The target was a 2Fe-2S ferredoxin-type domain-containing protein from Nitrospirota.

Target sequence: MSKKKVSVTFQPQNIIAEGEEGDSILNIAIEHDIPLDHNCGGNCACTTCHVIVKKGMESLSGIDEDEEDMLDKAKDLTLTSRLGCQAHVYGDVIVEIPGK

Starting antibody Fv, numbered sequentially along each chain: VH: QVQLVQSGAEVAKPGTSVKLSCKASGYSFDNDTFQWVKQRPGQGLEWIGTIWTFSDKTGYAQKFQGKATLTADKSSKTVYMHLSSLASEDSAVYYCARREYEYTESGLYWGQGTSVTVSS VL: DIVMTQSHLSMSTSLGDPVSITCKASQDIEKFLAWYQQKPGQSPRRLIYSRSKRAIGVPDRFTGSGAGTDFTFTISSVQAEDLAVYYCQQRRSSSYTFGGGTKLEIK

The two are predicted to dock like this:
Amino acid sequence: MSKKKVSVTFQPQNIIAEGEEGDSILNIAIEHDIPLDHNCGGNCACTTCHVIVKKGMESLSGIDEDEEDMLDKAKDLTLTSRLGCQAHVYGDVIVEIPGK
Amino acid sequence: QVQLVQSGAEVAKPGTSVKLSCKASGYSFDNDTFQWVKQRPGQGLEWIGTIWTFSDKTGYAQKFQGKATLTADKSSKTVYMHLSSLASEDSAVYYCARREYEYTESGLYWGQGTSVTVSS
Amino acid sequence: DIVMTQSHLSMSTSLGDPVSITCKASQDIEKFLAWYQQKPGQSPRRLIYSRSKRAIGVPDRFTGSGAGTDFTFTISSVQAEDLAVYYCQQRRSSSYTFGGGTKLEIK
């Protein structure tokens, strides 16, 4: 039985990237060659994988204290910001890669 | 039909710089990721960096920070790599590769490579 | 940087035989492993990404497996056109490192 498919749409580029249920946003970006920064290698030790969730926040894994603490250091933090390496996807979501 | 044509071979003296080009033909250039790979004679592959043509966002391998600079020109559908302070270890073939996202036949497309020879 | 080690510089095989090429990462790279083929005088070609997914147009005789730090690329029945050097590449870190390559020779 194959795993359930999910999608992440990366804005502002509007690239729709298919992944499997439980993949992180960063995993899906890497799989699709989308250049989401991950200077710490996805270890929740930097903020370079910061994304802004535009739609589908309810389909992402819950934020924990380690992610919250690291995320608070991000430039341009918003109310719907997540670290792409920590946000696991269980339904369709739309995220923006912040900055230039 | 998507093709990448890289600029011709370069011979340069140590301490100088070169600017290599990678020109895309066919489909759109607005939202693609280009990456560059180095291969010294008889050696393996090294990843240099990536440029995203939508925003000109770049990322580099640590080894190539300060050595390589990637830029893109949307009007000519061309990506450039500038190599500075050339030394003998920069003698290599340099490949560009394109990942495009908006065409139904999307995949990773490679240029033919550009040879750079640094000699005194 | 994450070091990718391919322990065999070359391997020889016969047409129709299976062959497996291994790659070891210096740290856990999860599933973020790709395999590239470079035929003599040609540009590289990505065959496998995300450990086991074939790129478009890649024949099903090419497979990838493994996890964590230990990965294997397999050609189930070697054909003449498979004469090439094969490289693994990790994409777990932002410095995408390649292995040193394994040359496949056909007897």
């Amino acid at each position: 039985m194959s795993k359930k498919k999910v999608s992440v749409t990366f804005q502002p580029q509007n690239i729709i990237a298919e992944g499997e249920e439980g993949d992180s946003i960063l995993n899906i970006a890497i799989e699709h060659d989308i250049p989401l920064d991950h200077n710490c290698g996805g270890n929740c030790a930097c903020t370079t994988c910061h994304v802004i969730v535009k739609k589908g926040m309810e389909s992402l894994s819950g934020i924990d204290e380690d992610e919250e603490d690291m995320l608070d250091k991000a430039k341009d933090l918003t109310l719907t910001s997540r670290l792409g390496c920590q946000a696991h996807v269980y339904g369709d979501v739309i995220v923006e890669i912040p900055g230039k | 039909q998507v093709q990448l044509v890289q600029s011709g071979a370069e011979v340069a003296k140590p301490g100088t710089s070169v600017k290599l080009s990678c020109k895309a033909s066919g489909y759109s250039f607005d939202n693609d990721t280009f990456q560059w790979v180095k291969q010294r004679p008889g050696q393996g592959l090294e990843w240099i960096g990536t440029i995203w043509t939508f925003s000109d966002k770049t990322g580099y391998a640590q080894k190539f920070q300060g050595k390589a600079t990637l830029t893109a020109d949307k009007s000519s559908k061309t990506v450039y790599m500038h190599l500075s302070s050339l030394a003998s270890e920069d003698s290599a073939v340099y490949y560009c590769a394109r990942r495009e996202y908006e065409y139904t036949e999307s995949g990773l497309y490679w240029g033919q490579g550009t040879s750079v020879t640094v000699s005194s | 940087d994450i070091v990718m080690t391919q322990s065999h510089l070359s391997m020889s095989t016969s047409l129709g035989d299976p062959v497996s090429i291994t790659c070891k990462a210096s740290q856990d790279i999860e599933k973020f492993l790709a395999w590239y083929q470079q035929k003599p005088g040609q540009s590289p070609r990505r065959l496998i990404y995300s450990r086991s997914k074939r790129a478009i147009g890649v024949p099903d005789r090419f497979t990838g497996s493994g996890a964590g730090t230990d990965f294997t690329f397999t050609i189930s029945s070697v054909q003449a056109e498979d004469l090439a050097v094969y490289y693994c590449q990790q994409r777990r870190s932002s410095s995408y490192t390649f292995g040193g390559g394994t040359k496949l020779e056909i007897k």

All structures and binding outcomes described here were computed, and none has been checked by experiment.

In silico, the first mutant, VL F32M, raised affinity for the target relative to the starting design. In CDR-L1, the phenylalanine had rested against N27 and I30 of a target helix. Methionine kept these contacts and also reached target E31, perhaps because its flexible chain followed the helix surface better than a rigid ring. Nearby, VL K31 gained a salt bridge to target E20, while VL K53 lost one to target E31. This mutant became the reference, the best design so far and the base for subsequent changes.

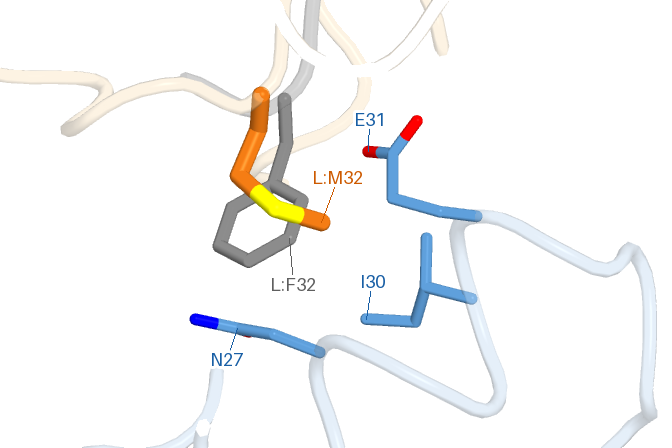
VL F32M beside target N27, I30 and E31, with the old side chain in gray, the new one in orange and target residues in blue. The close-ups each come from a single predicted structure, whose polar contacts are dashed; a bond that most other predictions lack is treated as absent in the text.

Under VH R99I + VH Y101D + VL S50V, predicted affinity fell sharply. VH R99 had formed a salt bridge with target D33, VH Y101 had hydrogen-bonded to the backbone of target H32 and D33, and VL S50 had hydrogen-bonded to target E31. The mutant could not be placed reliably on the target. Removing these polar side chains while adding a carboxylate near an acidic patch was a plausible cause.

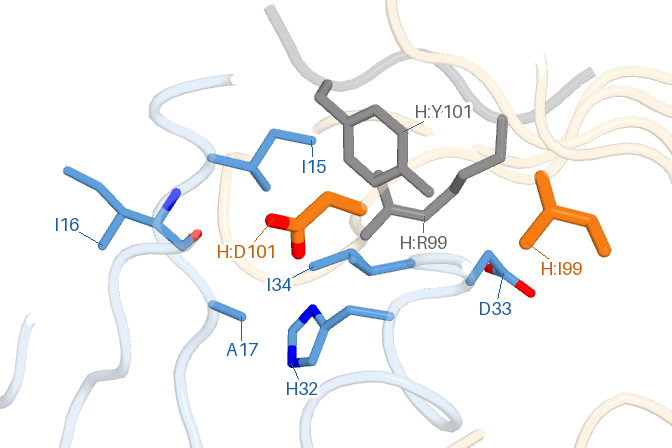
VH Y101D and VH R99I laid onto the earlier design's pose, near target I15, H32, D33 and I34.

With the reference as the baseline, VH Y101F + VL R92S lowered predicted affinity. Phenylalanine preserved the CDR-H3 contacts with target I15 and I34 but, lacking a hydroxyl, made no hydrogen bonds to the backbone of target H32 and D33. In CDR-L3, the short serine only grazed the target loop where arginine had hydrogen-bonded to G41 and N43. Either loss could have contributed.

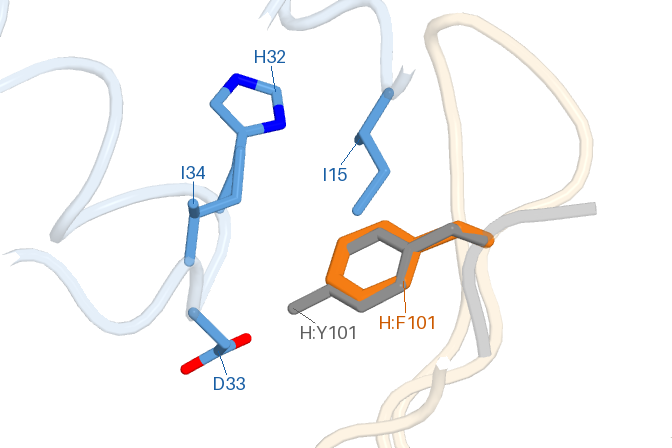
VH Y101F with target I15, H32, D33 and I34.

In the model, VH T104K + VL S94D raised affinity. VL S94 had only brushed target H38, whereas aspartate lay against it and formed a hydrogen bond, a suitable pairing of a carboxylate with an imidazole. Neither residue at VH 104 made a steady contact, although lysine may have complemented the target's negative charge from a distance. VL R91 also gained a salt bridge to target E31. Both changes were carried into the new reference.

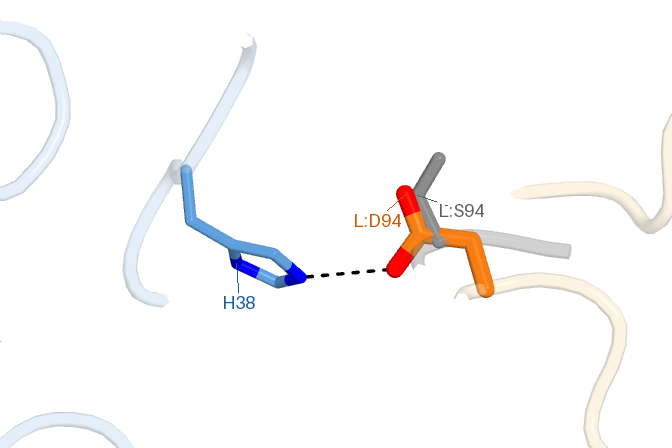
VL S94D beside target H38.

Under VH T33S + VL R91L, computed affinity dropped steeply, and no dependable binding orientation emerged. VL R91 had linked the acidic target residues E31 and D33 through salt bridges and hydrogen-bonded to the backbone of target I30. Leucine could supply none of this. Serine retained a hydroxyl but lacked the methyl group of VH T33, which had lain against target D33, so it may have added to the loss.

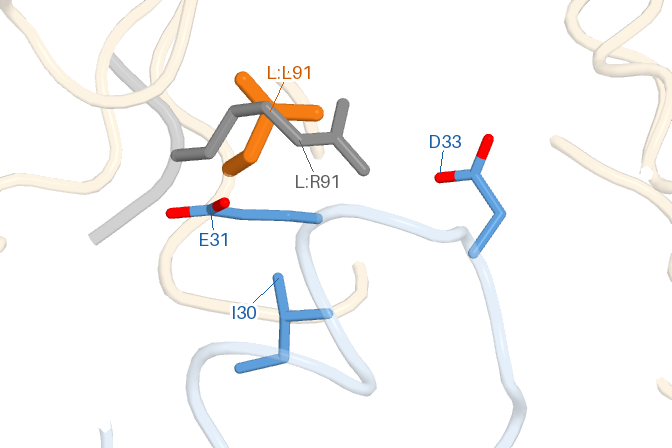
VL R91L with target I30, E31 and D33.

Against the reference, VH S55N + VL M32L + VL K53R left predicted affinity near baseline. VL R53 kept the lysine's salt bridge to target E18 and added close contact, but VL L32 lost the methionine's contact with target I30. VH 55 stayed clear of the target. VH K104 formed a backbone hydrogen bond with target E18, while the like-charged VH E105 came close to that glutamate. Gains and losses may have cancelled, and the reference was retained.

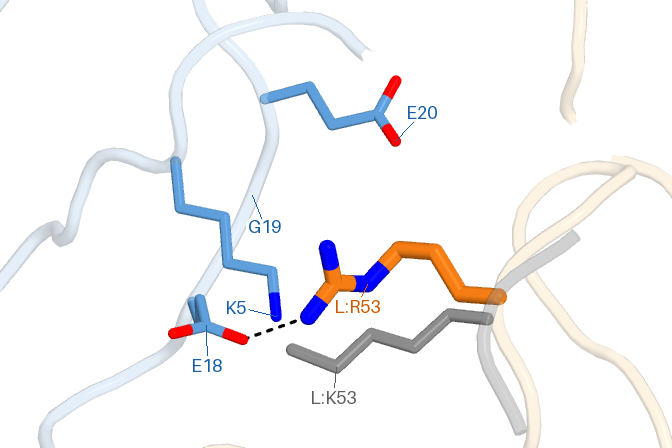
VL K53R near target K5, E18, G19 and E20.

In silico, VH K104V + VL M32L + VL K53R lowered affinity. VH V104 touched target E18, and VL R53 added a hydrogen bond to that residue's backbone. However, VL L32 again missed target I30, and VL S50 lost its hydrogen bonds to target E31. Comparison with the preceding mutant suggested a cost to removing the positive charge at VH 104, although the two also differed at VH 55.

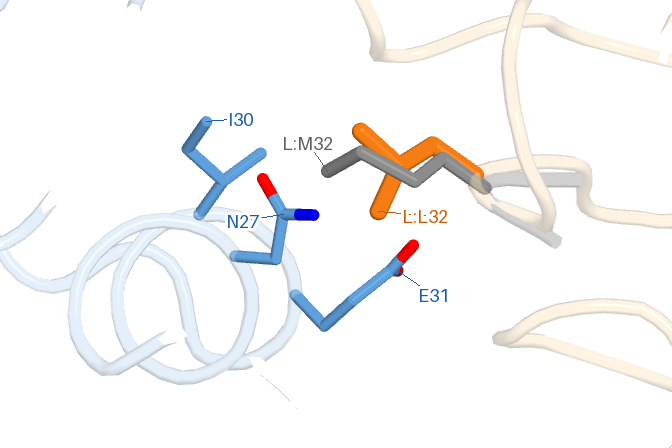
VL M32L beside target N27, I30 and E31.

Under VH Y101F + VL R51K + VL D94S, predicted affinity declined markedly. VH F101 again retained hydrophobic contact with target I15 and I34 without the tyrosine's hydrogen bonds. VL S94 still touched target H38 but no longer hydrogen-bonded to it, and VL K51 lost a marginal contact with target E20. The missing hydrogen bonds offered the likeliest explanation, though no single change could be held responsible.

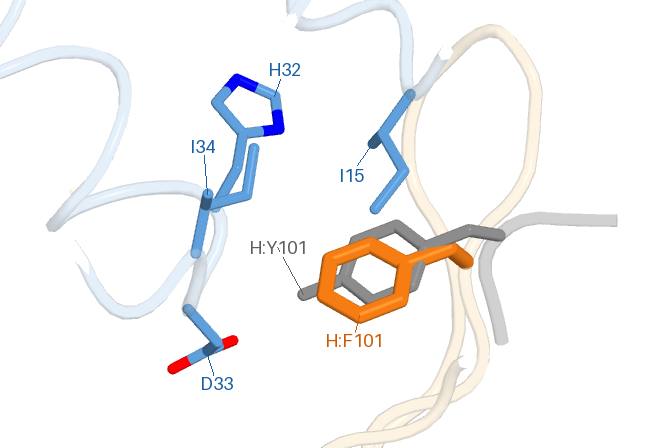
VH Y101F near target I15, H32, D33 and I34.

With the reference as the baseline, VH S55N + VH E105Q + VL K53R raised predicted affinity. VL R53 both contacted and salt-bridged target E18, despite approaching the positive target K5. VH N55 made no steady contact, and VH Q105 only skimmed target I16. Elsewhere, VH K104 gained a backbone hydrogen bond with target I16, and VH W52 gained one to the backbone of target D33.

The earlier mutant containing VH S55N + VL K53R had scored about level, but it had carried VL M32L and kept VH E105. Neutralizing that glutamate may have eased CDR-H3 against the target strand bearing E18, while retaining methionine may also have helped. All three changes entered the new reference.

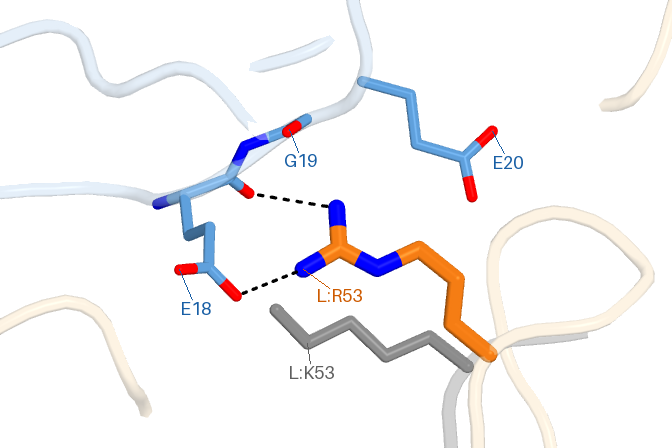
VL K53R with target E18, G19 and E20.

In the model, VL R91Q alone greatly lowered affinity. Glutamine still touched target I30, but the hydrogen bond to its backbone and the salt bridges to target E31 and D33 disappeared. Since a polar, neutral side chain did not suffice, the site appeared to need the charge and reach of arginine, consistent with the earlier leucine mutant.

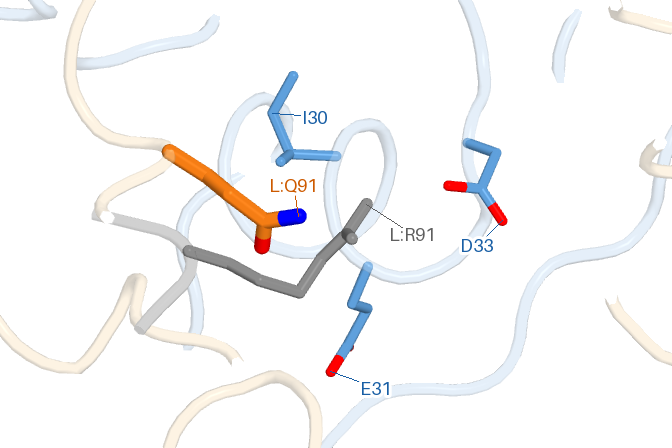
VL R91Q beside target I30, E31 and D33.

Under VL S52P, computed affinity moved far downward. This CDR-L2 serine had made only a glancing contact with target E20, and proline made no steady one, so direct contacts did not explain the size of the effect. Proline restricts the backbone and may have disturbed the loop carrying VL S50 and VL R53. VH T33 and VH W52 also lost contact with target D33.

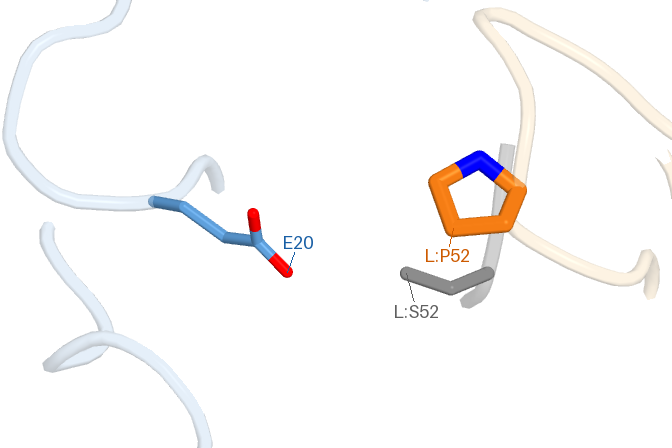
VL S52P near target E20.

Relative to the reference, VH R99T + VL M32L + VL R91I sharply reduced predicted affinity. The changes removed both arginines that paired with target D33, along with the methionine lying along the target helix, and the complex could not be modelled with confidence. Threonine and isoleucine, being short and uncharged, probably left target E31 and D33 without adequate partners.

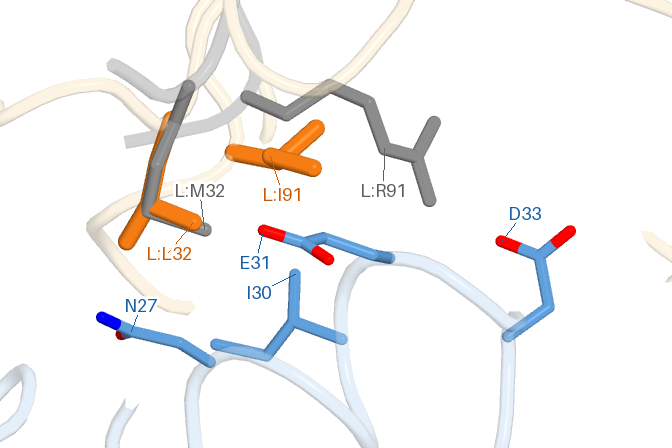
VL M32L and VL R91I with target N27, I30, E31 and D33.

In silico, VH R99H + VL S50H lowered affinity substantially. VH H99 still touched target D33 but lost the salt bridge and the contact with target H32, as might be expected of a shorter, mostly neutral side chain. VL H50 gained a hydrogen bond to target D23 and kept the backbone bond to target E31, but lost the serine's other hydrogen bond to that glutamate. The new contact evidently did not compensate.

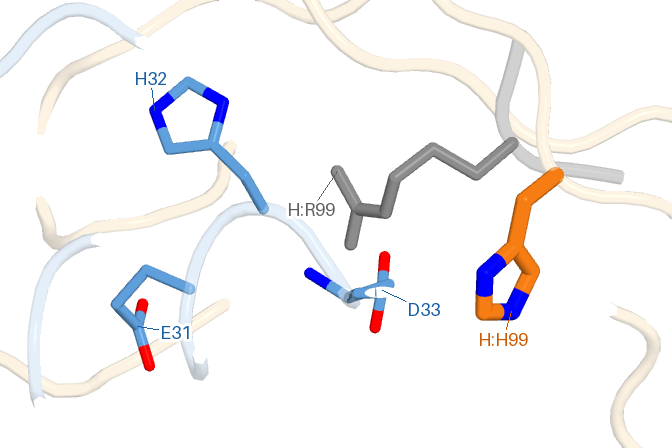
VH R99H beside target E31, H32 and D33.

Under VH Y103T + VL R51E, predicted affinity remained about the same. Threonine reduced the tyrosine's contact with target I16 to a light touch, while neighbouring VH K104 exchanged its backbone hydrogen bond to that residue for close contact. VL E51 made no steady contact, where arginine had only grazed target E20. Both positions seemed peripheral, given that even a charge reversal was tolerated in this pair. The reference was kept.

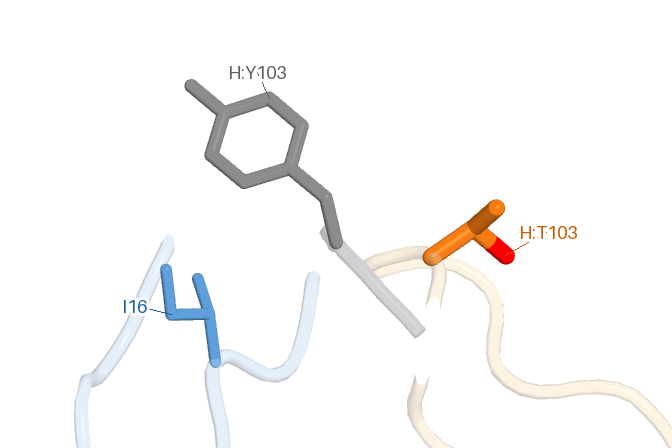
VH Y103T beside target I16.

With the reference as the baseline, VH R99Y + VL M32S + VL R92T greatly lowered predicted affinity. No reliable arrangement on the target was found. Tyrosine could not reproduce the salt bridge to target D33, serine offered little surface to target N27, I30 and E31, and threonine was probably too short to reach the backbone of target G41. Their separate effects were unresolved.

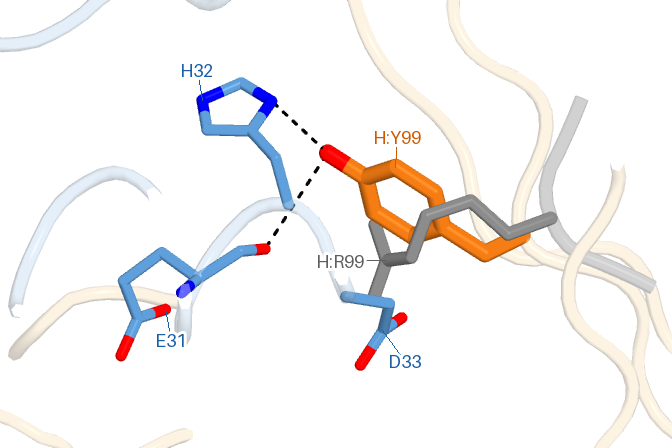
VH R99Y near target E31, H32 and D33.

In the model, the framework change VL Y49R caused a large fall in affinity. Tyrosine had only lightly touched target E31 and H32, whereas arginine formed a salt bridge with E31. At the same time, VL M32 lost contact with target E31, VL R53 lost close contact with target E18, and VH W52 with target D33. The added arginine may have crowded a glutamate already paired with VL R91, or the ring may have been supporting the surrounding loops.

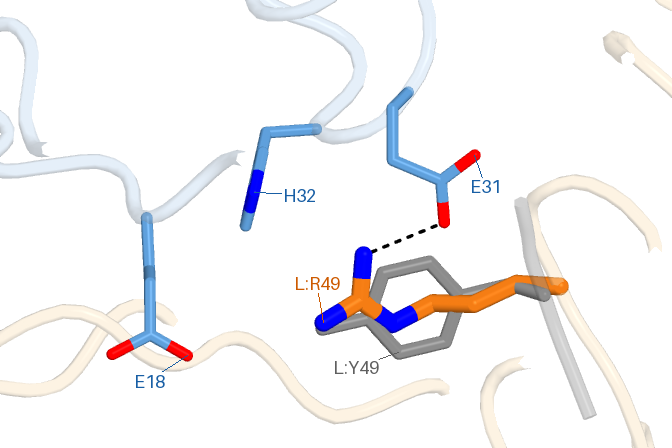
VL Y49R with target E18, E31 and H32.

Under VH R99H + VH K104D + VL E30N, computed affinity decreased. This time VH H99 hydrogen-bonded to target D33 and the backbone of target H32, but again formed no salt bridge. VH D104 lost the backbone hydrogen bonds to target I16 and E18, possibly because E18 repelled it. VL N30 only brushed target N27, with which the glutamate had formed a hydrogen bond. Any of these losses could have mattered.

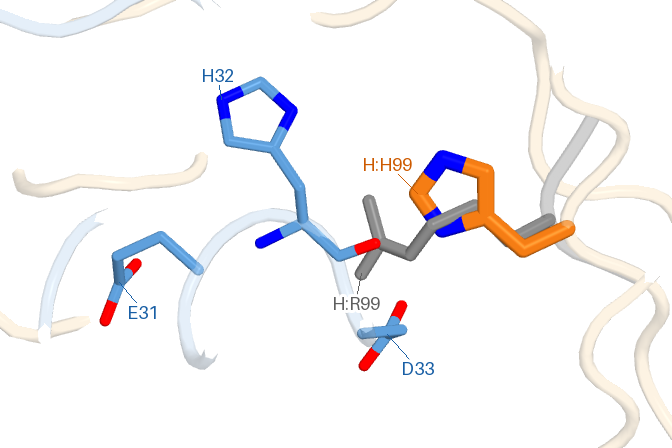
VH R99H with target E31, H32 and D33.

Compared with the reference, VH W52E + VL R91Y steeply lowered predicted affinity and left the binding orientation uncertain. In CDR-H2, tryptophan had covered target D33 and P35 and hydrogen-bonded to the D33 backbone. Glutamate replaced that broad surface with a negative charge near an aspartate, while tyrosine removed the VL 91 salt bridges. Both changes plausibly disfavored this acidic site.

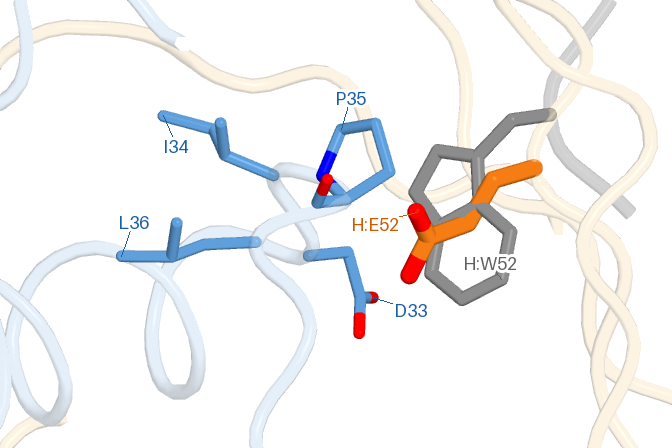
VH W52E laid onto the earlier design's pose, near target D33, I34, P35 and L36.

The best design overall carried VH S55N + VH T104K + VH E105Q + VL F32M + VL K53R + VL S94D. Its predicted affinity was far above that of the starting design, and its interface was modelled with confidence.

Final sequence: VH: QVQLVQSGAEVAKPGTSVKLSCKASGYSFDNDTFQWVKQRPGQGLEWIGTIWTFNDKTGYAQKFQGKATLTADKSSKTVYMHLSSLASEDSAVYYCARREYEYKQSGLYWGQGTSVTVSS VL: DIVMTQSHLSMSTSLGDPVSITCKASQDIEKMLAWYQQKPGQSPRRLIYSRSRRAIGVPDRFTGSGAGTDFTFTISSVQAEDLAVYYCQQRRSDSYTFGGGTKLEIK

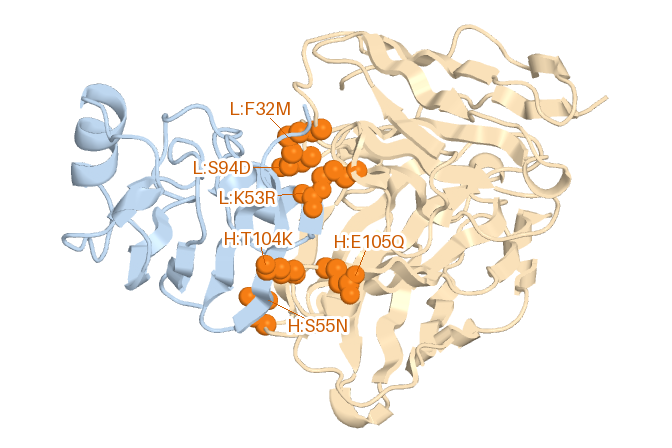
The whole final complex, with the target in pale blue, the binder in pale orange and side chains that differ from the start as orange spheres.

Overall, the predictions favored a binder that met target E31 and D33 with arginines at VL 91 and VH 99. The evidence was most direct for VL R91, since VH R99 was only ever changed in combination. Methionine was preferred to phenylalanine at VL 32, along target N27, I30 and E31. The better designs also kept tyrosine at VH 101 to bond with the target backbone, tryptophan at VH 52 over target P35, and serine at VL 50 beside target E31. At the edges, combined changes supported aspartate at VL 94 facing target H38, and positive or neutral residues at VL 53, VH 104 and VH 105 near target E18.

The predictions disfavored replacing either central arginine, and mutants that removed the VH Y101 hydroxyl or placed acids at VH 52, 101 or 104 all fared worse. Proline at VL 52 and arginine at VL 49 were each costly alone, so neither a sparsely contacting position nor an extra salt bridge made a change safe.